Researcher: The target is the ferredoxin subunit of a bifunctional 3-phenylpropionate/cinnamic acid dioxygenase from a Gammaproteobacteria bacterium.

Its sequence is: MNLKFHPVADKSELSNNDQLHVSLDEEEILICRENEDYYAISYYCSHATLALEGGYIYNSKIICPYHGAEFCLKTGQALTAPANEEIKKYPLSIEGTTISIGVEQV

The binder is a 125-residue nanobody that starts as: QVQLVESGGGSVQAGGSLRLSCVASGDTSSISLSGWFRQAPGKEREGVAALLLAGGTAYYADSVKGRFTVSLDNAKNTVYLQMNSLKPEDTALYYCAAWVPELNDDGRPKIAIYWGQGTQVTVSA

Predicted starting complex, target first:
């Protein structure tokens, strides 16, 4: 596995419970904030090819606003039907105020 | 395109119950998810409960699970939050929100979120 980290945002761009859409190469990524925790997940719901952006965030989970599929922000695990396939998580690092996302190259 | 009005807030002693109402008007047939948030003094807003309108699946924060119930009355376009076994830490301004699938100017799907003005709940010891 060969990860390359890309700086994509500043922490100031996200208030509590905010979400930020980032495109890196062929990856569509959603950055989610919950309190002081930051997560990077697939922009798309694994149940359907619809955006998770705007999804309801609670208890370190995000709810797809179209069909109610529920995913763990910490692991990407699908938690409730109709979703039974996890969503991709991306490694995220913060250096100072800079948010960077790891994307697999090969 | 959607207006939300909360009601049912008030003062109650610990252990008591309240029922909040969120009446939706406008293009209400488009709402996919309805939810409740709260903001206590000195704290950031937090999610409390949500209801997927198709199928009726409900989602609850751990702090309210077993005590609060969210439900829908389709005939009245009203989402309720039944709050039982209330505690002083439930004191907050409670907001209703609705998620509406819409299209961008370029025809791509997006979610619009509409908010009510909030209703105060105060729980005394």
């Amino acid at each position: 596995m060969n990860l390359k980290f890309h700086p994509v945002a500043d922490k100031s761009e996200l208030s509590n419970n905010d979400q930020l859409h980032v495109s890196l190469d062929e990856e569509e990524i959603l950055i989610c904030r919950e309190n002081e925790d930051y997560y990077a997940i697939s922009y798309y719901c694994s149940h359907a090819t619809l955006a998770l952006e705007g999804g309801y965030i609670y208890n370190s989970k995000i709810i797809c606003p179209y069909h109610g599929a529920e995913f763990c922000l910490k692991t990407g695990q699908a938690l409730t039907a109709p979703a039974n396939e996890e969503i991709k998580k991306y490694p995220l690092s913060i250096e100072g105020t800079t948010i960077s996302i790891g994307v697999e190259q090969v | 395109q959607v207006q939300l009005v909360e009601s049912g807030g008030g003062s109650v002693q610990a252990g008591g119950s309240l029922r909040l109402s969120c009446v939706a008007s406008g293009d209400t047939s488009s709402i996919s998810l309805s939810g409740w948030f709260r903001q206590a003094p000195g704290k950031e807003r937090e999610g409390v409960a949500a209801l997927l309108l198709a199928g009726g699946t409900a989602y609850y924060a751990d702090s309210v699970k077993g005590r609060f119930t969210v439900s829908l009355d389709n005939a009245k376009n009203t989402v309720y939050l039944q709050m039982n076994s209330l505690k002083p830490e439930d004191t907050a301004l409670y907001y209703c929100a609705a998620w509406v699938p819409e299209l961008n100017d370029d025809g791509r799907p997006k979610i619009a979120i509409y908010w009510g003005q909030g209703t105060q709940v105060t729980v005394s010891a």

Where does it sit?

Modeller: It covers target strand residues Y56, Y58 and I63 and loop residues including G54, P65 and Y66, a patch rich in rings and accessible backbone. Numbering is sequential along each chain, with no antibody scheme. All structures and binding effects here are computed, not measured, and may be mistaken.

Researcher: What does Y59M, in CDR2, do?

Modeller: It is predicted to boost binding and enters the working design. The tyrosine lies against target Y58, I63 and E70 and hydrogen-bonds to the G68 backbone. Methionine keeps Y58 and I63, gives up the others and reaches target Y56, which binder L33 now meets too. A flexible, nonpolar chain may fit this patch more closely.

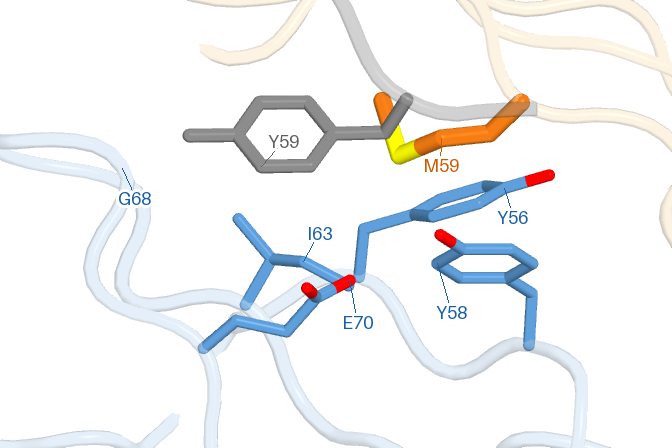
Y59M, with the old side chain gray, the new one orange, and target Y56, Y58, I63, G68 and E70 blue. Only one of the repeated predictions is pictured each time, with dashes for its possible hydrogen bonds; a bond that most other predictions lack is treated as absent in the text.

Researcher: And P101Y, in CDR3?

Modeller: Predicted binding is reduced. Either ring contacts target Y66, and binder P109 even gains a backbone hydrogen bond to it, so the contacts don't explain the loss.

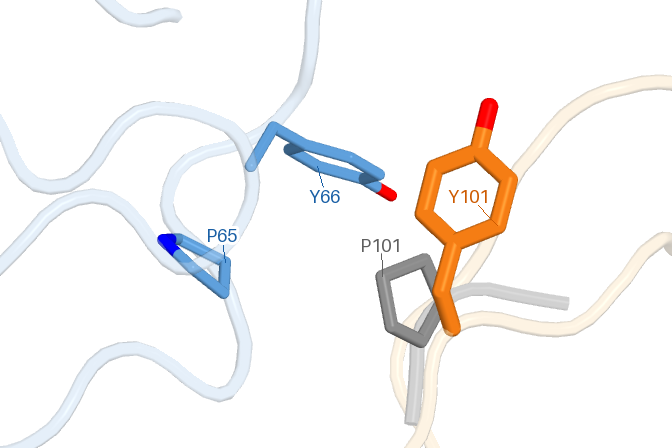
P101Y beside target P65 and Y66.

Researcher: How about A50F/P109K, in CDR2 and CDR3?

Modeller: That is expected to be a much weaker binder. Binder A50 rests against target Y56, and P109 against target L50 and Y66, but the variant cannot be placed reliably. Added bulk or charge at these nonpolar contacts could be responsible.

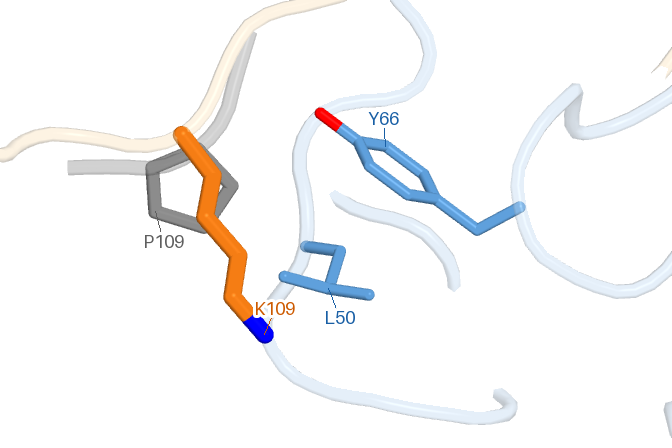
P109K laid onto the earlier pose, near target L50 and Y66.

Researcher: What about L52N in CDR2 with W99Q/I111F in CDR3?

Modeller: Predicted binding falls sharply, leaving no dependable pose. Beforehand, binder L52 touches target G68, W99 meets target Y56 and hydrogen-bonds to the G54 backbone, and I111 covers target P65 and Y66. All change together, so none can be singled out.

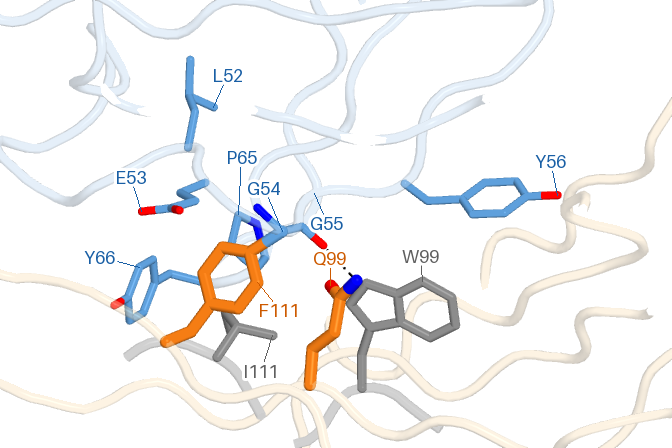
W99Q/I111F with target G54, Y56, P65 and Y66.

Researcher: And L52T alone?

Modeller: It is predicted to bind more weakly. Leucine sits against target G68, whereas threonine only grazes it, suggesting that the longer nonpolar chain is useful.

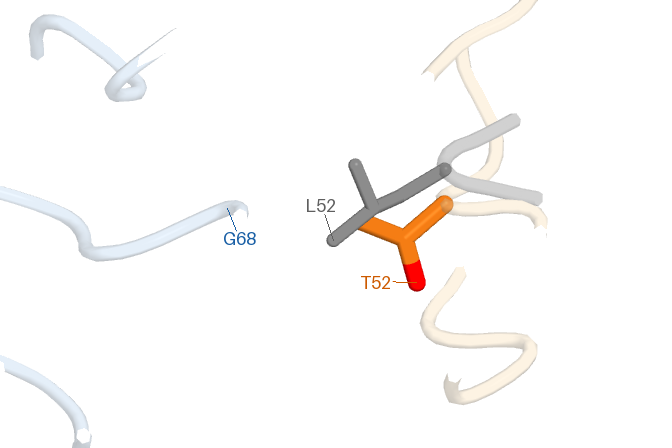
L52T beside target G68.

Researcher: What happens with W99Y/I111T?

Modeller: The pair is expected to reduce affinity greatly, and its placement is uncertain. Both side chains shrink, which might loosen their hold on target G54, Y56, P65 and Y66, though this round cannot separate them.

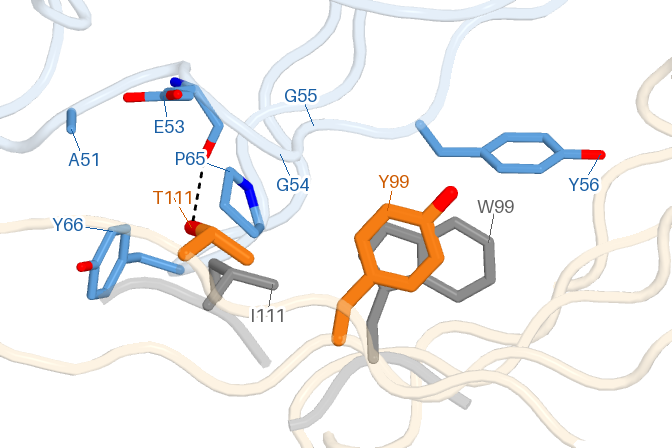
W99Y/I111T with target G54, Y56, P65 and Y66.

Researcher: And L33T, in CDR1, with I111R?

Modeller: They are predicted to diminish binding severely, with no trustworthy structure. The leucine on target Y56 becomes polar and the isoleucine on target P65 and Y66 becomes charged, plausibly a poor match for those rings.

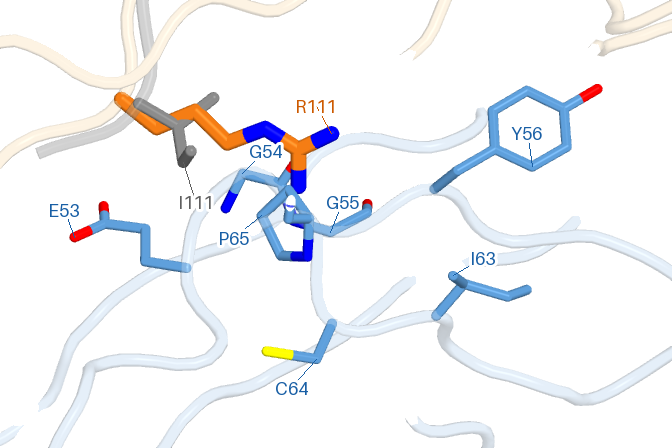
I111R laid onto the earlier pose, near target E53, G54, Y56 and P65.

Researcher: How does M59H/W99V/I111S fare?

Modeller: Predicted binding is about unchanged, so the working design stays. Histidine keeps target Y56 and I63 but loses Y58. Valine drops the tryptophan's hydrogen bond and Y56 contact, touching target G54, P65 and Y66. Serine replaces nonpolar contacts with hydrogen bonds to target Y66 and the E53 backbone, while binder R45 forms a salt bridge with target D18. These polar gains may offset the losses.

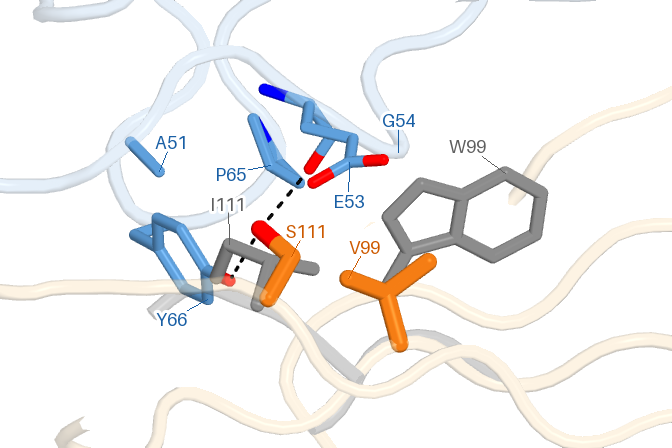
W99V/I111S with target E53, G54, P65 and Y66, the old binder laid onto the new pose.

Researcher: What about M59Y/W99Y?

Modeller: It is predicted to bind more tightly, and both edits carry forward. Binder Y59 trades target Y56 for its original E70 contact and G68 hydrogen bond. Binder Y99 lacks the tryptophan's hydrogen bond but nestles against target G54, Y56 and P65. This design differs from the start only by W99Y, so that edit is favorable in itself, perhaps because the smaller ring fits better.

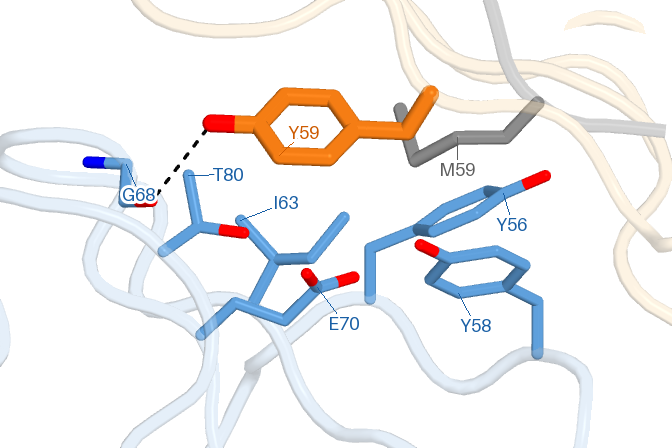
M59Y among target Y56, Y58, I63, G68 and E70.

Researcher: And P101K?

Modeller: It is expected to be a weaker binder. Lysine touches target Y66 as proline does. Elsewhere, binder L33 loses target P65, and binder E44 gains target N16 but approaches the like charge of E36. Losing proline's stiffness might matter, here as with P101Y.

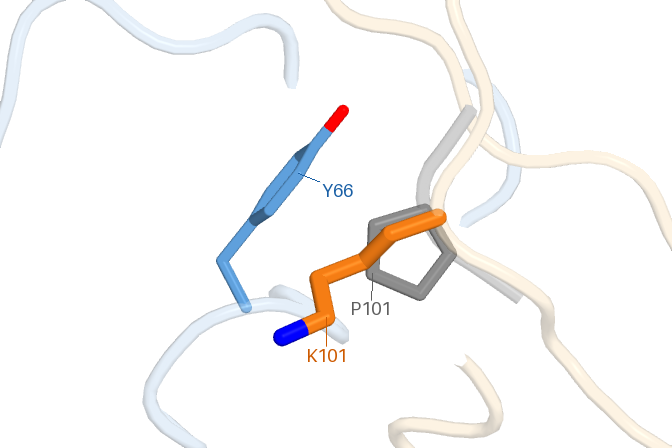
P101K beside target Y66.

Researcher: What does N104D, in CDR3, do?

Modeller: It leaves predicted binding essentially the same and is not kept. Neither side chain has a lasting contact with the target, which probably explains why the added charge matters little.

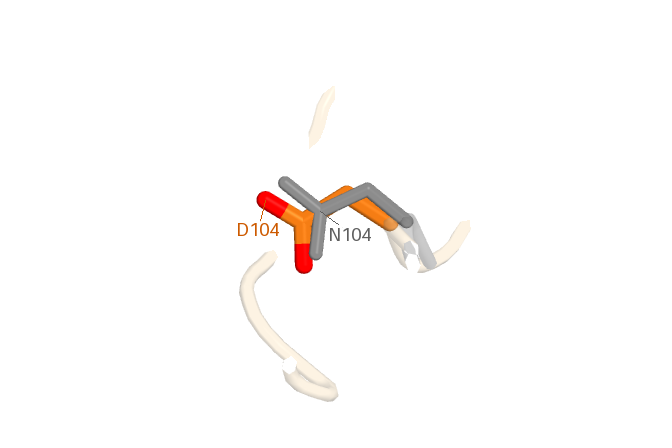
N104D, with no target residue close enough to draw.

Researcher: How about S32A, in CDR1, with Y59M/P101K?

Modeller: Together they are expected to enhance affinity, and all join the working design. Alanine replaces serine's hydrogen bond to the target P65 backbone with a nonpolar contact on that proline. Methionine again exchanges target E70 and G68 for Y56, and lysine stays on target Y66. In the binder framework, E44 and R45 gain hydrogen bonds to target N16, while W36 and V48 lose theirs to target Y56. P101K alone is unfavorable, so its companions seem to outweigh or alter its effect.

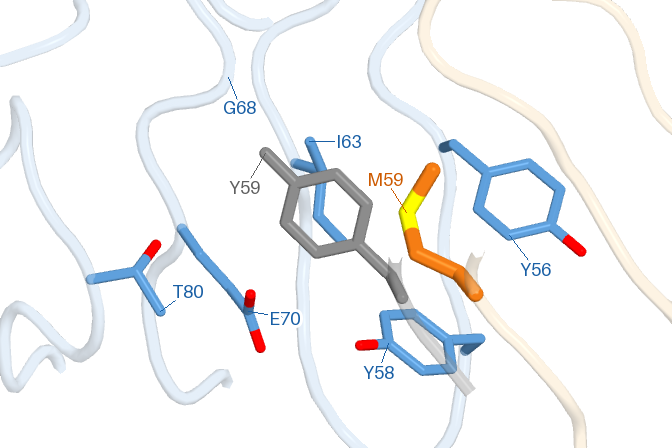
Y59M among target Y56, Y58, I63, G68 and E70.

Researcher: What follows from L33Y/Y99S?

Modeller: Predicted binding is greatly reduced, and no pose is convincing. Both original residues lean on target Y56, with Y99 also on target G54. Enlarging one could crowd that spot, and shrinking the other could uncover it.

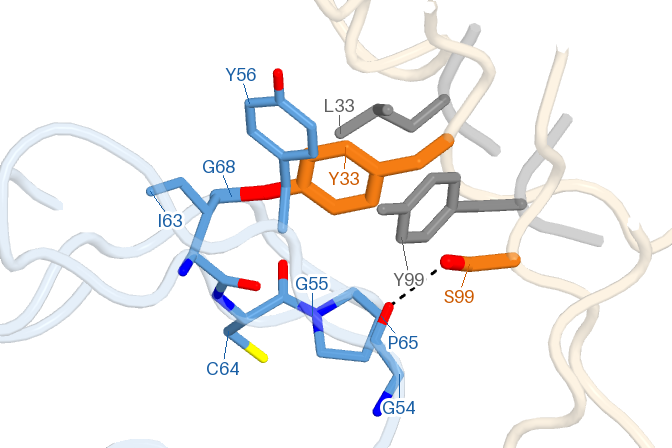
L33Y/Y99S with target G54, Y56, I63 and P65.

Researcher: And P109L/K110R, neighbors in CDR3?

Modeller: That variant is predicted to bind far more weakly. Binder position 109 still meets target L50 and Y66, and 110 keeps its backbone hydrogen bond to Y66. Binder Y60 loses its backbone bond to target N59, but that hardly explains so large a drop.

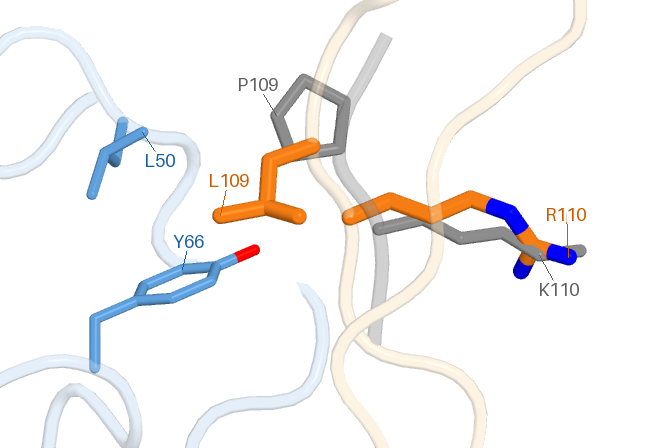
P109L/K110R beside target L50 and Y66.

Researcher: What about L33R/L52F/K110N?

Modeller: Expected affinity drops steeply, and the binder's position is unclear. In the working design, L33 touches target Y56, L52 touches target P65, and the K110 backbone bonds to target Y66. Charge or bulk in place of the leucines may disturb that fit, but no edit is isolated.

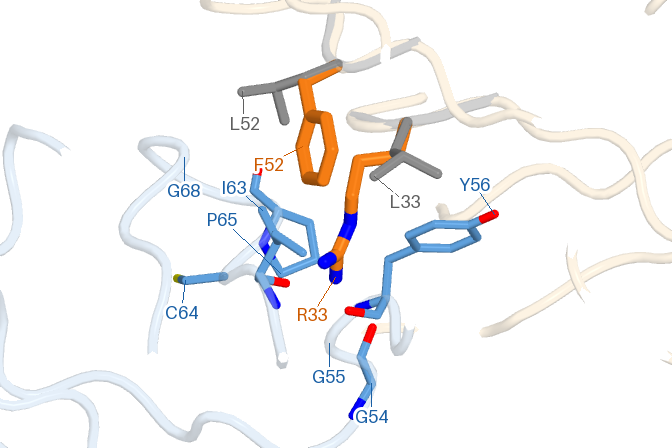
L33R/L52F laid onto the earlier pose, near target Y56, P65 and G68.

Researcher: And I111L on its own?

Modeller: It is predicted to diminish binding greatly, with no reliable pose. Isoleucine fits against target G54, P65 and Y66. Leucine has the same size and a similar nonpolar character but branches farther from the backbone, so shape appears to matter in this setting.

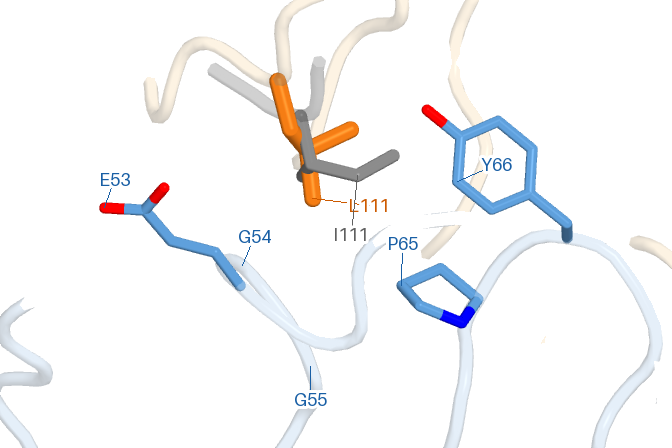
I111L laid onto the earlier pose, near target G54, P65 and Y66.

Researcher: How does L52I/P109D/I111Q do?

Modeller: It is expected to be a far weaker binder, and its contacts cannot be trusted. Binder L52 changes shape beside target P65, while P109 and I111, which between them cover target L50, G54, P65 and Y66, turn charged and polar. Lost nonpolar contact is a possible cause.

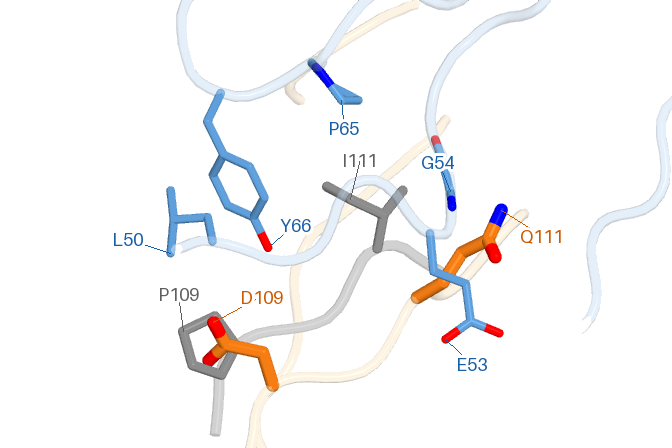
P109D/I111Q laid onto the earlier pose, near target L50, G54, P65 and Y66.

Researcher: And M59Y/Y99W/K101P?

Modeller: Predicted binding is much reduced. Tyrosine keeps methionine's contacts and hydrogen-bonds to target E70, tryptophan meets target Y56 and P65 and bonds to the G54 backbone, and proline stays on target Y66. Binder Y60 loses its bond to target N59, but otherwise the contacts offer little explanation. Only S32A remains from the kept edits, so it cannot sustain the gain alone.

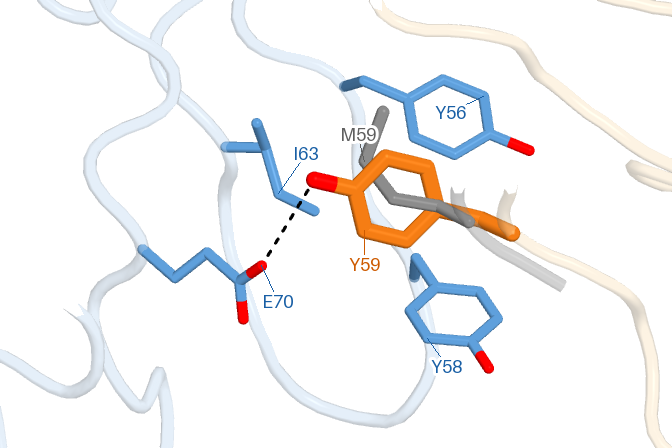
M59Y among target Y56, Y58, I63 and E70.

Researcher: Which design comes out best overall?

Modeller: The one carrying S32A/Y59M/W99Y/P101K. It is predicted to bind much more tightly than the start, with moderate confidence in the interface.

Its sequence is: QVQLVESGGGSVQAGGSLRLSCVASGDTSSIALSGWFRQAPGKEREGVAALLLAGGTAMYADSVKGRFTVSLDNAKNTVYLQMNSLKPEDTALYYCAAYVKELNDDGRPKIAIYWGQGTQVTVSA

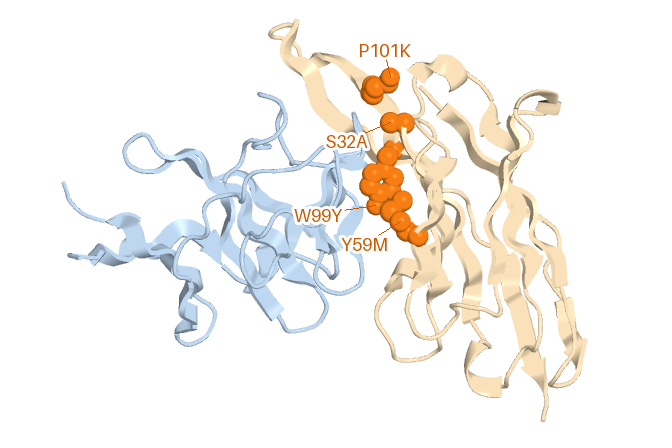
The final complex, with the target pale blue, the binder pale orange and the side chains changed by S32A/Y59M/W99Y/P101K as orange spheres.

Researcher: So what does this target want from a binder?

Modeller: The predictions favor closely fitted, mostly nonpolar side chains around two target tyrosines. Target Y56 is surrounded by binder L33, F37, A50, M59 and Y99, with methionine at 59 and tyrosine at 99 each supported as a single change from the start. Target Y66 and its neighbor P65 take a small A32, the aliphatic L52 and I111, and P109. Binder K101 is supported only in combination. Framework hydrogen bonds to target N16 and N59 complete the interface.

The predictions disfavor shortening binder L52 to threonine, shifting the branch of I111, or replacing P101 alone with tyrosine or lysine. They also weigh against combinations that add bulk or charge at binder positions 33, 50 or 109. A polar residue at 111 holds level only in a combination where it finds hydrogen-bond partners, so isoleucine remains the favored choice there.